Side-chain swaps in a minibinder against a head-to-tail stopper

The surface covered by the binder had two neighboring parts: a hydrophobic patch formed by a methionine and a leucine, and a strand with backbone groups available for pairing. It belonged to the head-to-tail stopper of an unclassified Caudoviricetes virus, and the sequence used may be one domain of that protein. The binder was a 70-residue miniprotein.

Target sequence: MKVSDVPVPAHRLMLGDVGRTVISETYRDKNKTTKPTTWRKRDGTVGRKRLYTIDSIYVHSNGNILINSGIYLRRDTDVFFVLEMDDGDDADY

Starting binder sequence: MSELERRVRRWLRRNRDRLPKGARFRLLVGREARRSGHPRAEVVIRARLADGSLGYQEFASRAAALAHVA

Backbone model:
Amino acid sequence: MKVSDVPVPAHRLMLGDVGRTVISETYRDKNKTTKPTTWRKRDGTVGRKRLYTIDSIYVHSNGNILINSGIYLRRDTDVFFVLEMDDGDDADY
Amino acid sequence: MSELERRVRRWLRRNRDRLPKGARFRLLVGREARRSGHPRAEVVIRARLADGSLGYQEFASRAAALAHVA
Repeated sequence: MKVSDVPVPAHRLMLGDVGRTVISETYRDKNKTTKPTTWRKRDGTVGRKRLYTIDSIYVHSNGNILINSGIYLRRDTDVFFVLEMDDGDDADY
Repeated sequence: MSELERRVRRWLRRNRDRLPKGARFRLLVGREARRSGHPRAEVVIRARLADGSLGYQEFASRAAALAHVA
């Protein structure tokens, strides 16, 4: 799995990022739709980094970001884009 | 055409290089926005990708949408 070295803060996610697979921390995964990742970069925290594909981006009135109606991000959460998936990764395609 | 619609079209044009090739976009407001995804959405920009799949950028208010597309 190749992952971008340059994160994007969650509030800068935009419509063009729909369909992309990402890794980020989440403070709530309401529908349990994210997957754990073995990818670790400088954070060291495996259990908090989640893998998911962006389908919808909801900007809450308080500035926080809700992905796919259930993945909660703080506005400044670092989002890392997955550039390539290996066959052994959890990607469905 | 409303001011929001005008700004969304300008924003889409400005960001065309970051948008999927062949995608078509629609602005949904009010009841239509709430039906597209988040039940409290007031504004939604819907993308229909070339493969027919859908993606959404949703906002809780008109003001949030205007700030985003400024």

Binding was never measured; every structure and outcome described here was computed.

In the starting model, the binder's third strand paired with the target's backbone at D55, I57 and V59. Side chains from the binder's first helix, the following loop and its strands gathered around the target's M14 and L15. Each step made its swaps in the working design, the best up to that point, and was judged against it.

The first step combined Q57I and E58M in the binder's third strand. Q57 had rested against the target's M14, L15 and I57 and hydrogen-bonded to the L15 backbone, while E58 had paired with the target's I57 and V59 and leaned on Y58. Predicted affinity decreased, and the binder could not be placed reliably. Isoleucine has no polar side-chain group, so losing the glutamine's hydrogen bond may have contributed.

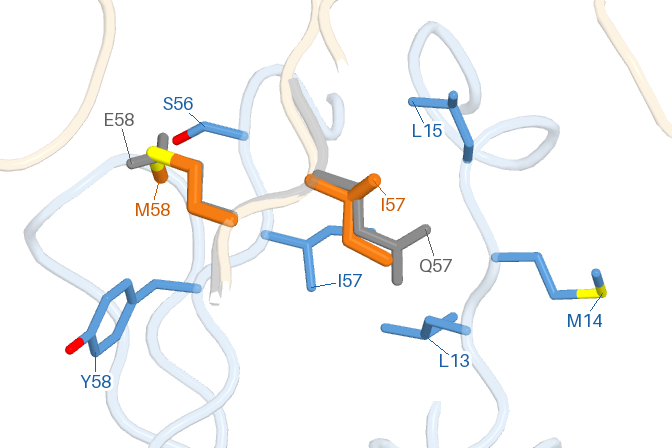
Binder swaps Q57I and E58M near the target's M14, L15, I57 and Y58, with old side chains in gray, new ones in orange and target residues in blue. The close-ups each come from a single predicted structure, whose polar contacts are dashed; the text goes by what most predictions agree on, which may be fewer bonds.

F59M and A60G came next. The binder's F59 had lain against the target's V59, and A60 had bonded to the V59 backbone while touching Y58, H60 and S61. The pair lowered predicted affinity and left the binding position uncertain. Trading a rigid ring for a flexible chain, with glycine next door, could have loosened the end of the strand.

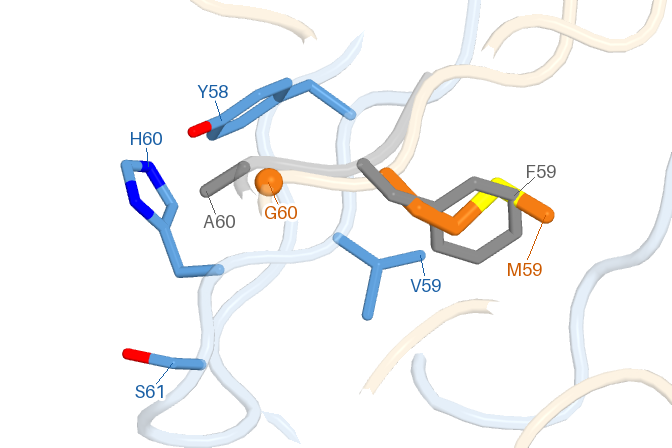
F59M and A60G beside target residues Y58, V59, H60 and S61.

A47Y was tried with Q57V. Both original residues had touched the target's L15, A47 from the second strand and Q57 with its added backbone hydrogen bond. Predicted affinity fell, with no dependable model of the complex. Tyrosine may have crowded the leucine, and valine could not supply the glutamine's bond.

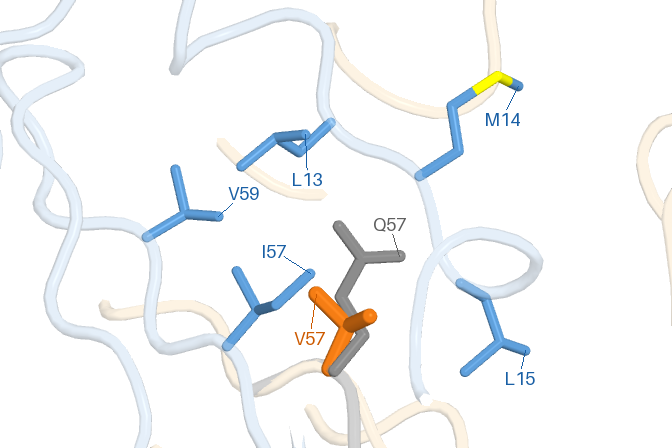
Q57V with the target's M14, L15, I57 and V59.

The following step joined A41I to E58M. The binder's A41, in a loop, had only grazed the target's Y58, against which E58 packed. A decrease in predicted affinity followed, and the new contacts could not be established. Methionine can make the same backbone bonds as glutamate, so any harm from that swap presumably arose in the side chain.

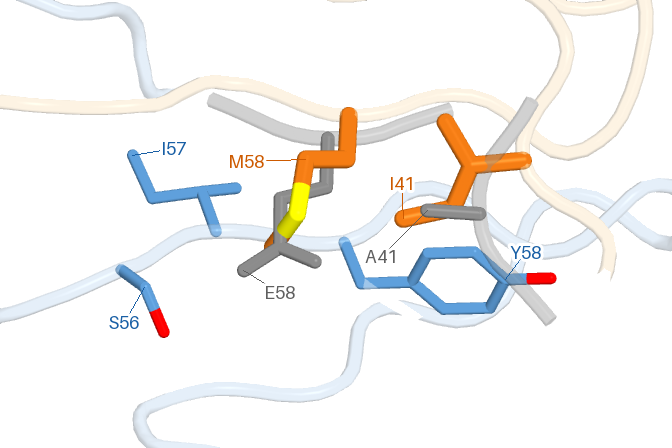
A41I and E58M near the target's S56, I57 and Y58.

R18K and A60V altered opposite sides of the interface, where the binder's R18 had lain on the target's M14 and A60 had met the stretch from Y58 to S61. Predicted affinity decreased sharply, and no clear binding arrangement emerged. Lysine kept the positive charge, suggesting that arginine's shape mattered, that branched valine fitted poorly, or both.

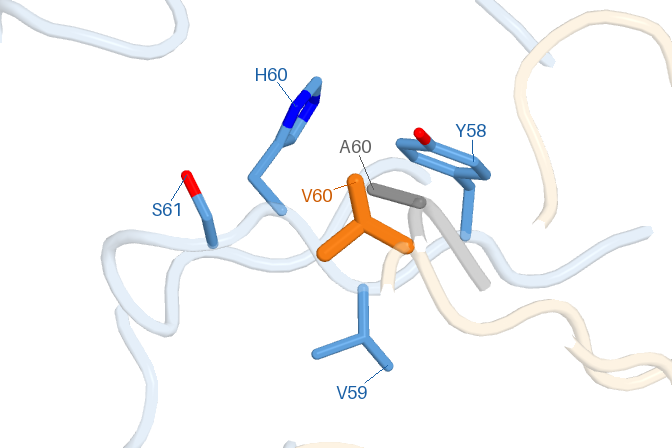
A60V next to target residues Y58 through S61.

A41W was paired with I45L, replacing the alanine that brushed the target's Y58 and a second-strand isoleucine that touched L15. The loss of predicted affinity was large, and the binder's placement was doubtful. Tryptophan may have been too bulky for the loop, and leucine generally favors strands less than isoleucine does.

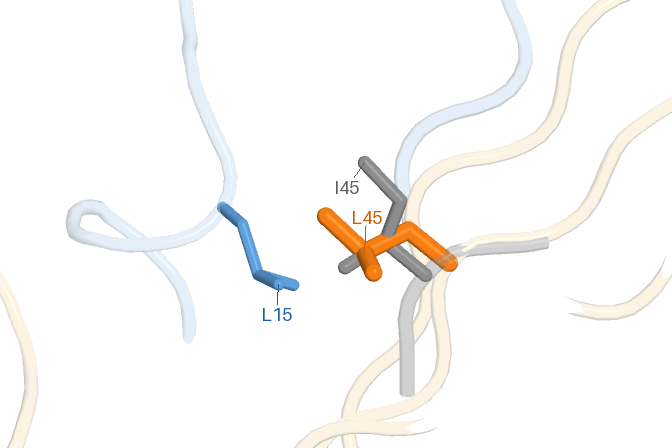
I45L and the target's L15.

N15S and L19R changed the end of the binder's first helix and the loop beyond it. N15 had contacted the target's M14, and L19 its L15. Predicted affinity dropped steeply, without a trustworthy pose. A shorter side chain and a new charge would both be expected to cover this greasy patch less well.

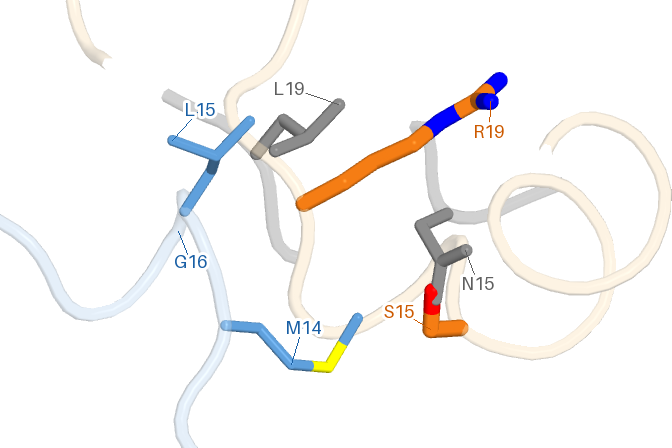
N15S and L19R beside the target's M14, L15 and G16.

Another step introduced R18H and A60N, at the binder's contacts with the target's M14 and with Y58 through S61. The result was a large decrease in predicted affinity and an unresolved interface. Histidine lacks arginine's reach and is usually uncharged, a possible cause, although the asparagine's share was unknown.

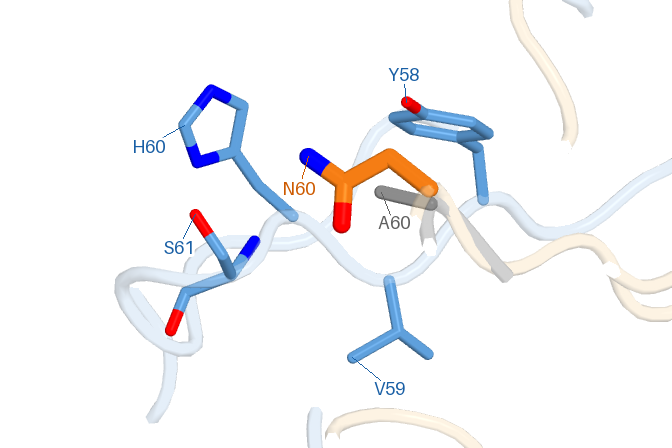
A60N with target residues Y58, V59, H60 and S61.

L19K and F25L replaced binder residues that had both packed against the target's L15. Predicted affinity fell a long way, and the model offered no reliable contacts. Like arginine before it, lysine brought charge to a hydrophobic site, while the smaller side chain at binder position 25 may have left a gap.

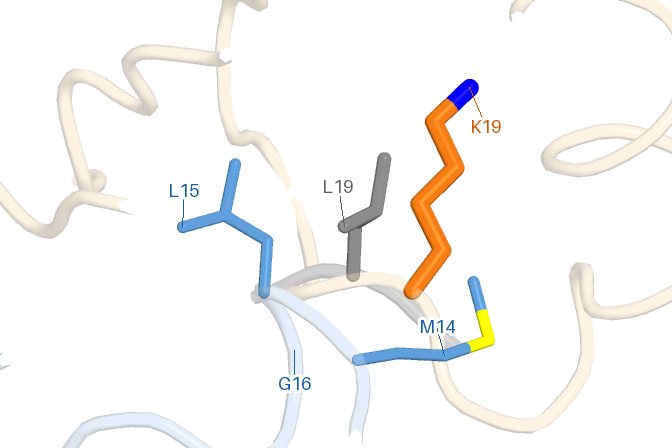
L19K near the target's M14, L15 and G16.

E58M was then combined with A60I. Both original residues had bonded to the backbone of the target's V59 and touched its Y58. Predicted affinity decreased, and the docking remained ambiguous. Adding hydrophobic bulk beside the tyrosine apparently brought no net benefit.

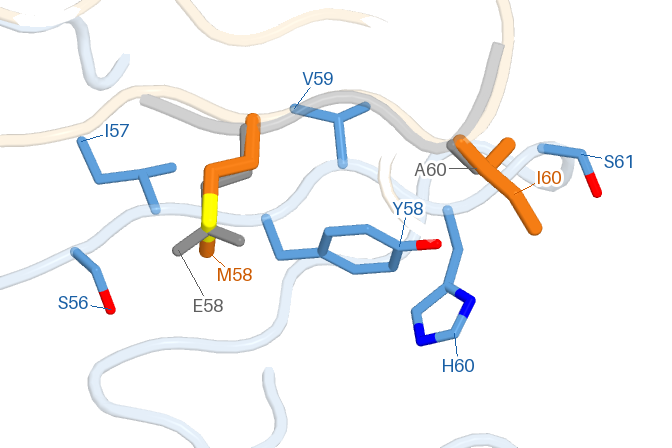
E58M and A60I along target residues S56 to S61.

V44A accompanied Q57V. The binder's V44, in the second strand, had no persistent contact with the target, whereas Q57 touched M14, L15 and I57. There was a large fall in predicted affinity, with no convincing bound arrangement. The glutamine's hydrogen bond was again forfeited, and alanine may have weakened the binder's own sheet.

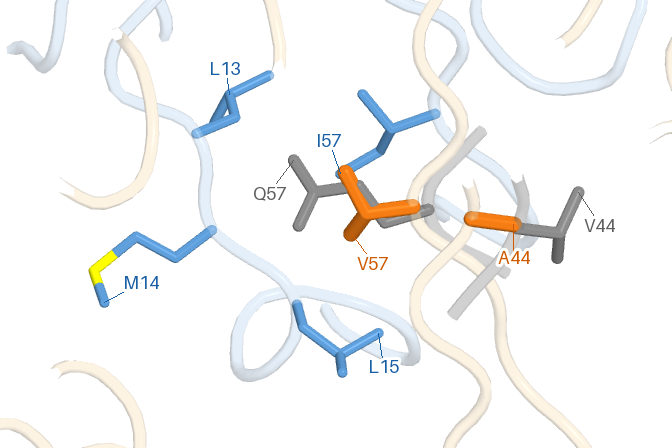
V44A and Q57V, shown with the target's L13, M14, L15 and I57.

R18L and A41F put hydrophobic residues where the binder's arginine had covered the target's M14 and its alanine had skimmed Y58. Predicted affinity decreased greatly, and the binder's position was left unclear. Leucine can pack well against methionine, so the arginine may have offered more than a nonpolar surface, though the phenylalanine could also have been responsible.

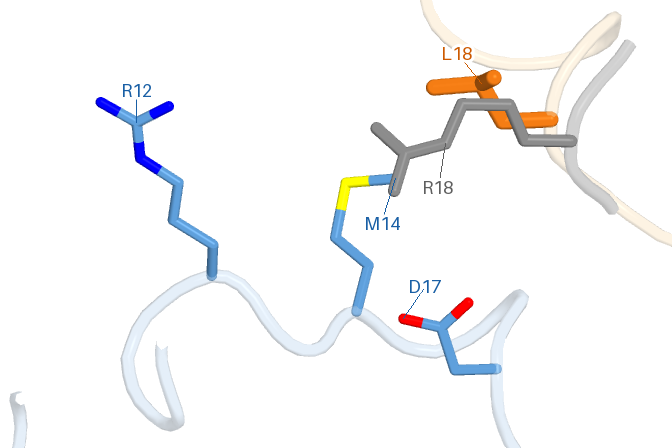
R18L near target residues R12, M14 and D17.

Q57M and E58I returned to the binder's third strand, replacing the glutamine bonded to the target's L15 backbone and the glutamate lying on Y58. They cut predicted affinity severely and gave no firm picture of the interface. Methionine approximates glutamine's length but lacks its amide, consistent with a need for hydrogen bonding there.

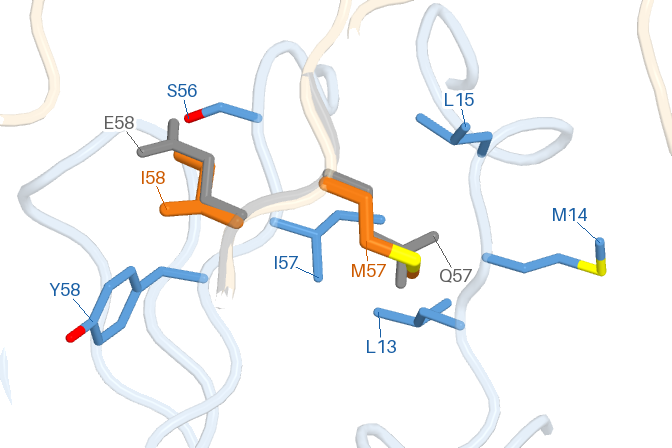
Q57M and E58I beside the target's M14, L15, I57 and Y58.

F25M and H38F changed the binder's first-strand phenylalanine, which touched the target's L15, and a loop histidine, which touched Y58. Predicted affinity went down, and the pose was uncertain. As with F25L, removing the ring may have impaired packing, but the effect of H38F could not be separated out.

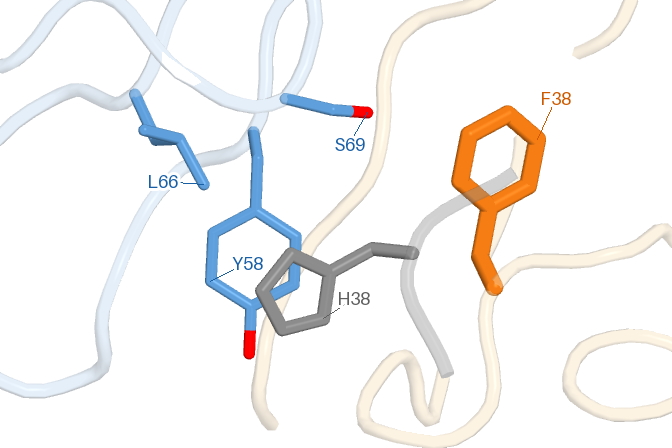
H38F with the target's Y58, L66 and S69.

A41G was tested alongside Y56W. The binder's A41 had been at the fringe of the target's Y58, while Y56 had paired with the backbone of D55 and I57 and rested on S56. This step decreased predicted affinity and yielded no credible placement. The earlier contacts offered no clear explanation.

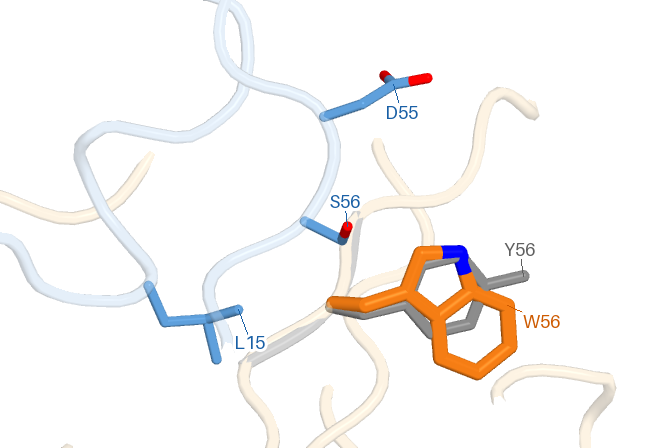
Y56W near target residues L15, D55 and S56.

R18F and E58W placed aromatic rings where the binder had met the target's M14 and Y58. Predicted affinity decreased by a wide margin, and the complex was poorly defined. Rings often pack well against methionine and tyrosine, but these may not have fitted, and both swaps also removed a charge. The working design was still the starting sequence.

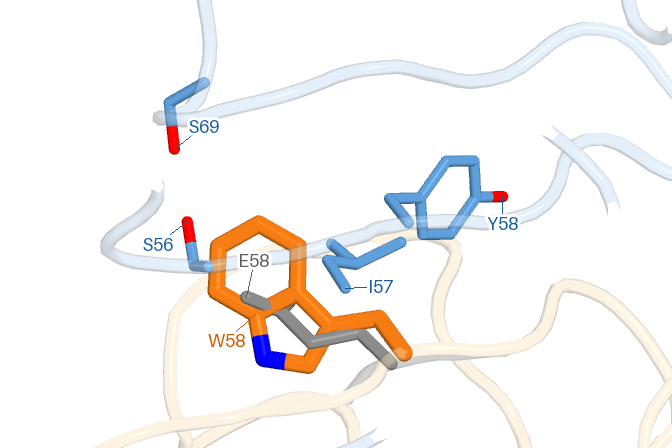
E58W beside the target's S56, I57, Y58 and S69.

E32D was combined with G55R. The binder's E32, in the second helix, had no lasting target contact, and G55, in the third strand, had only lightly touched the target's L15, V18 and D55. Predicted affinity increased greatly, and both swaps entered the working design. D32 made no steady contact either, but R55 packed against the target's V18. Elsewhere, the binder's R40 gained a backbone hydrogen bond to the target's Y58, while its H38 left Y58, its I45 left L15 and its Y56 lost the backbone bond to D55. Arginine's long nonpolar stem plausibly filled space that glycine had left empty, and it may also have stiffened the strand. An indirect contribution from D32 could not be excluded.

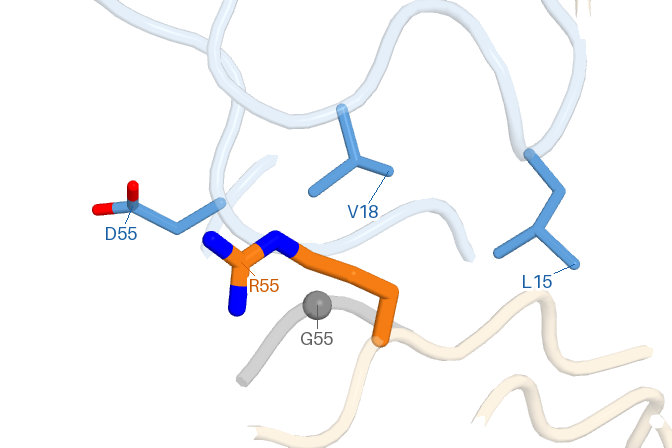
G55R with target residues L15, V18 and D55.

W11Y and A60E were made on this new background. The binder's W11 had been touching the target's M14, and A60 had packed on Y58 and H60 and bonded to the V59 backbone. Predicted affinity increased, and both swaps were retained. Y11 stayed on M14, which the binder's H68 now also touched. E60 kept the alanine's contacts and added hydrogen bonds to the backbone and side chain of the target's S61. A carboxylate suits such donors, and the shorter asparagine tried earlier may not have reached them. However, the background had changed and W11Y came in the same step, so the credit remained shared.

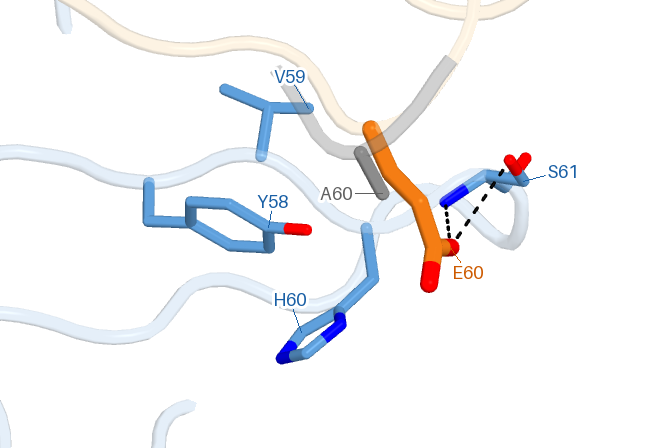
A60E beside the target's Y58, V59, H60 and S61.

That design, carrying W11Y, E32D, G55R and A60E, was the best overall, with far higher predicted affinity than the start and a confidently modelled interface.

Final binder sequence: MSELERRVRRYLRRNRDRLPKGARFRLLVGRDARRSGHPRAEVVIRARLADGSLRYQEFESRAAALAHVA

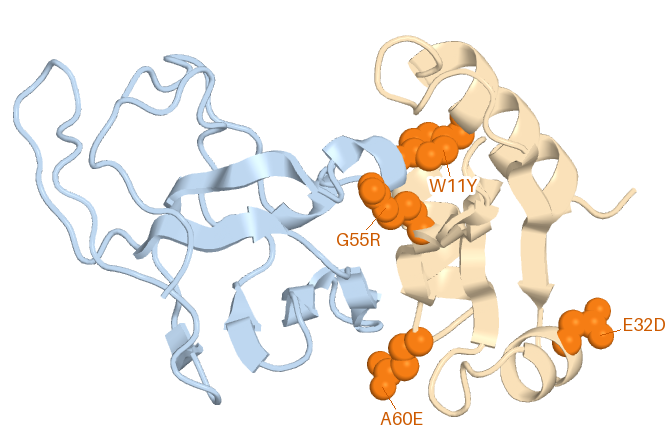
The whole final complex, with the target in pale blue, the binder in pale orange and side chains that differ from the start as orange spheres.

Because every swap had a partner, the preferences at single positions remained inferences. At the target's hydrophobic patch, the predictions favored a close-fitting cover. In the final model, the binder's Y11, N15, R18, L19 and H68 surrounded M14, while aromatic F25 and small A47 met L15. Polar groups secured the rim: the binder's R18 formed a salt bridge with the target's D17, and Q57 hydrogen-bonded to the backbone of L13 and L15.

Along the target's strand, the predictions favored backbone pairing with I57 and V59 through the binder's E58 and E60, with F59 packed on the target's V59. The favored design also had a long side chain at binder position 55 to reach the target's V18, and a hydrogen-bond acceptor at position 60 to meet its S61. The changes to avoid, on this computed evidence, were replacing the binder's R18, making Q57 or E58 hydrophobic, putting a positive charge at position 19, removing the ring of F25 and adding bulk at position 41.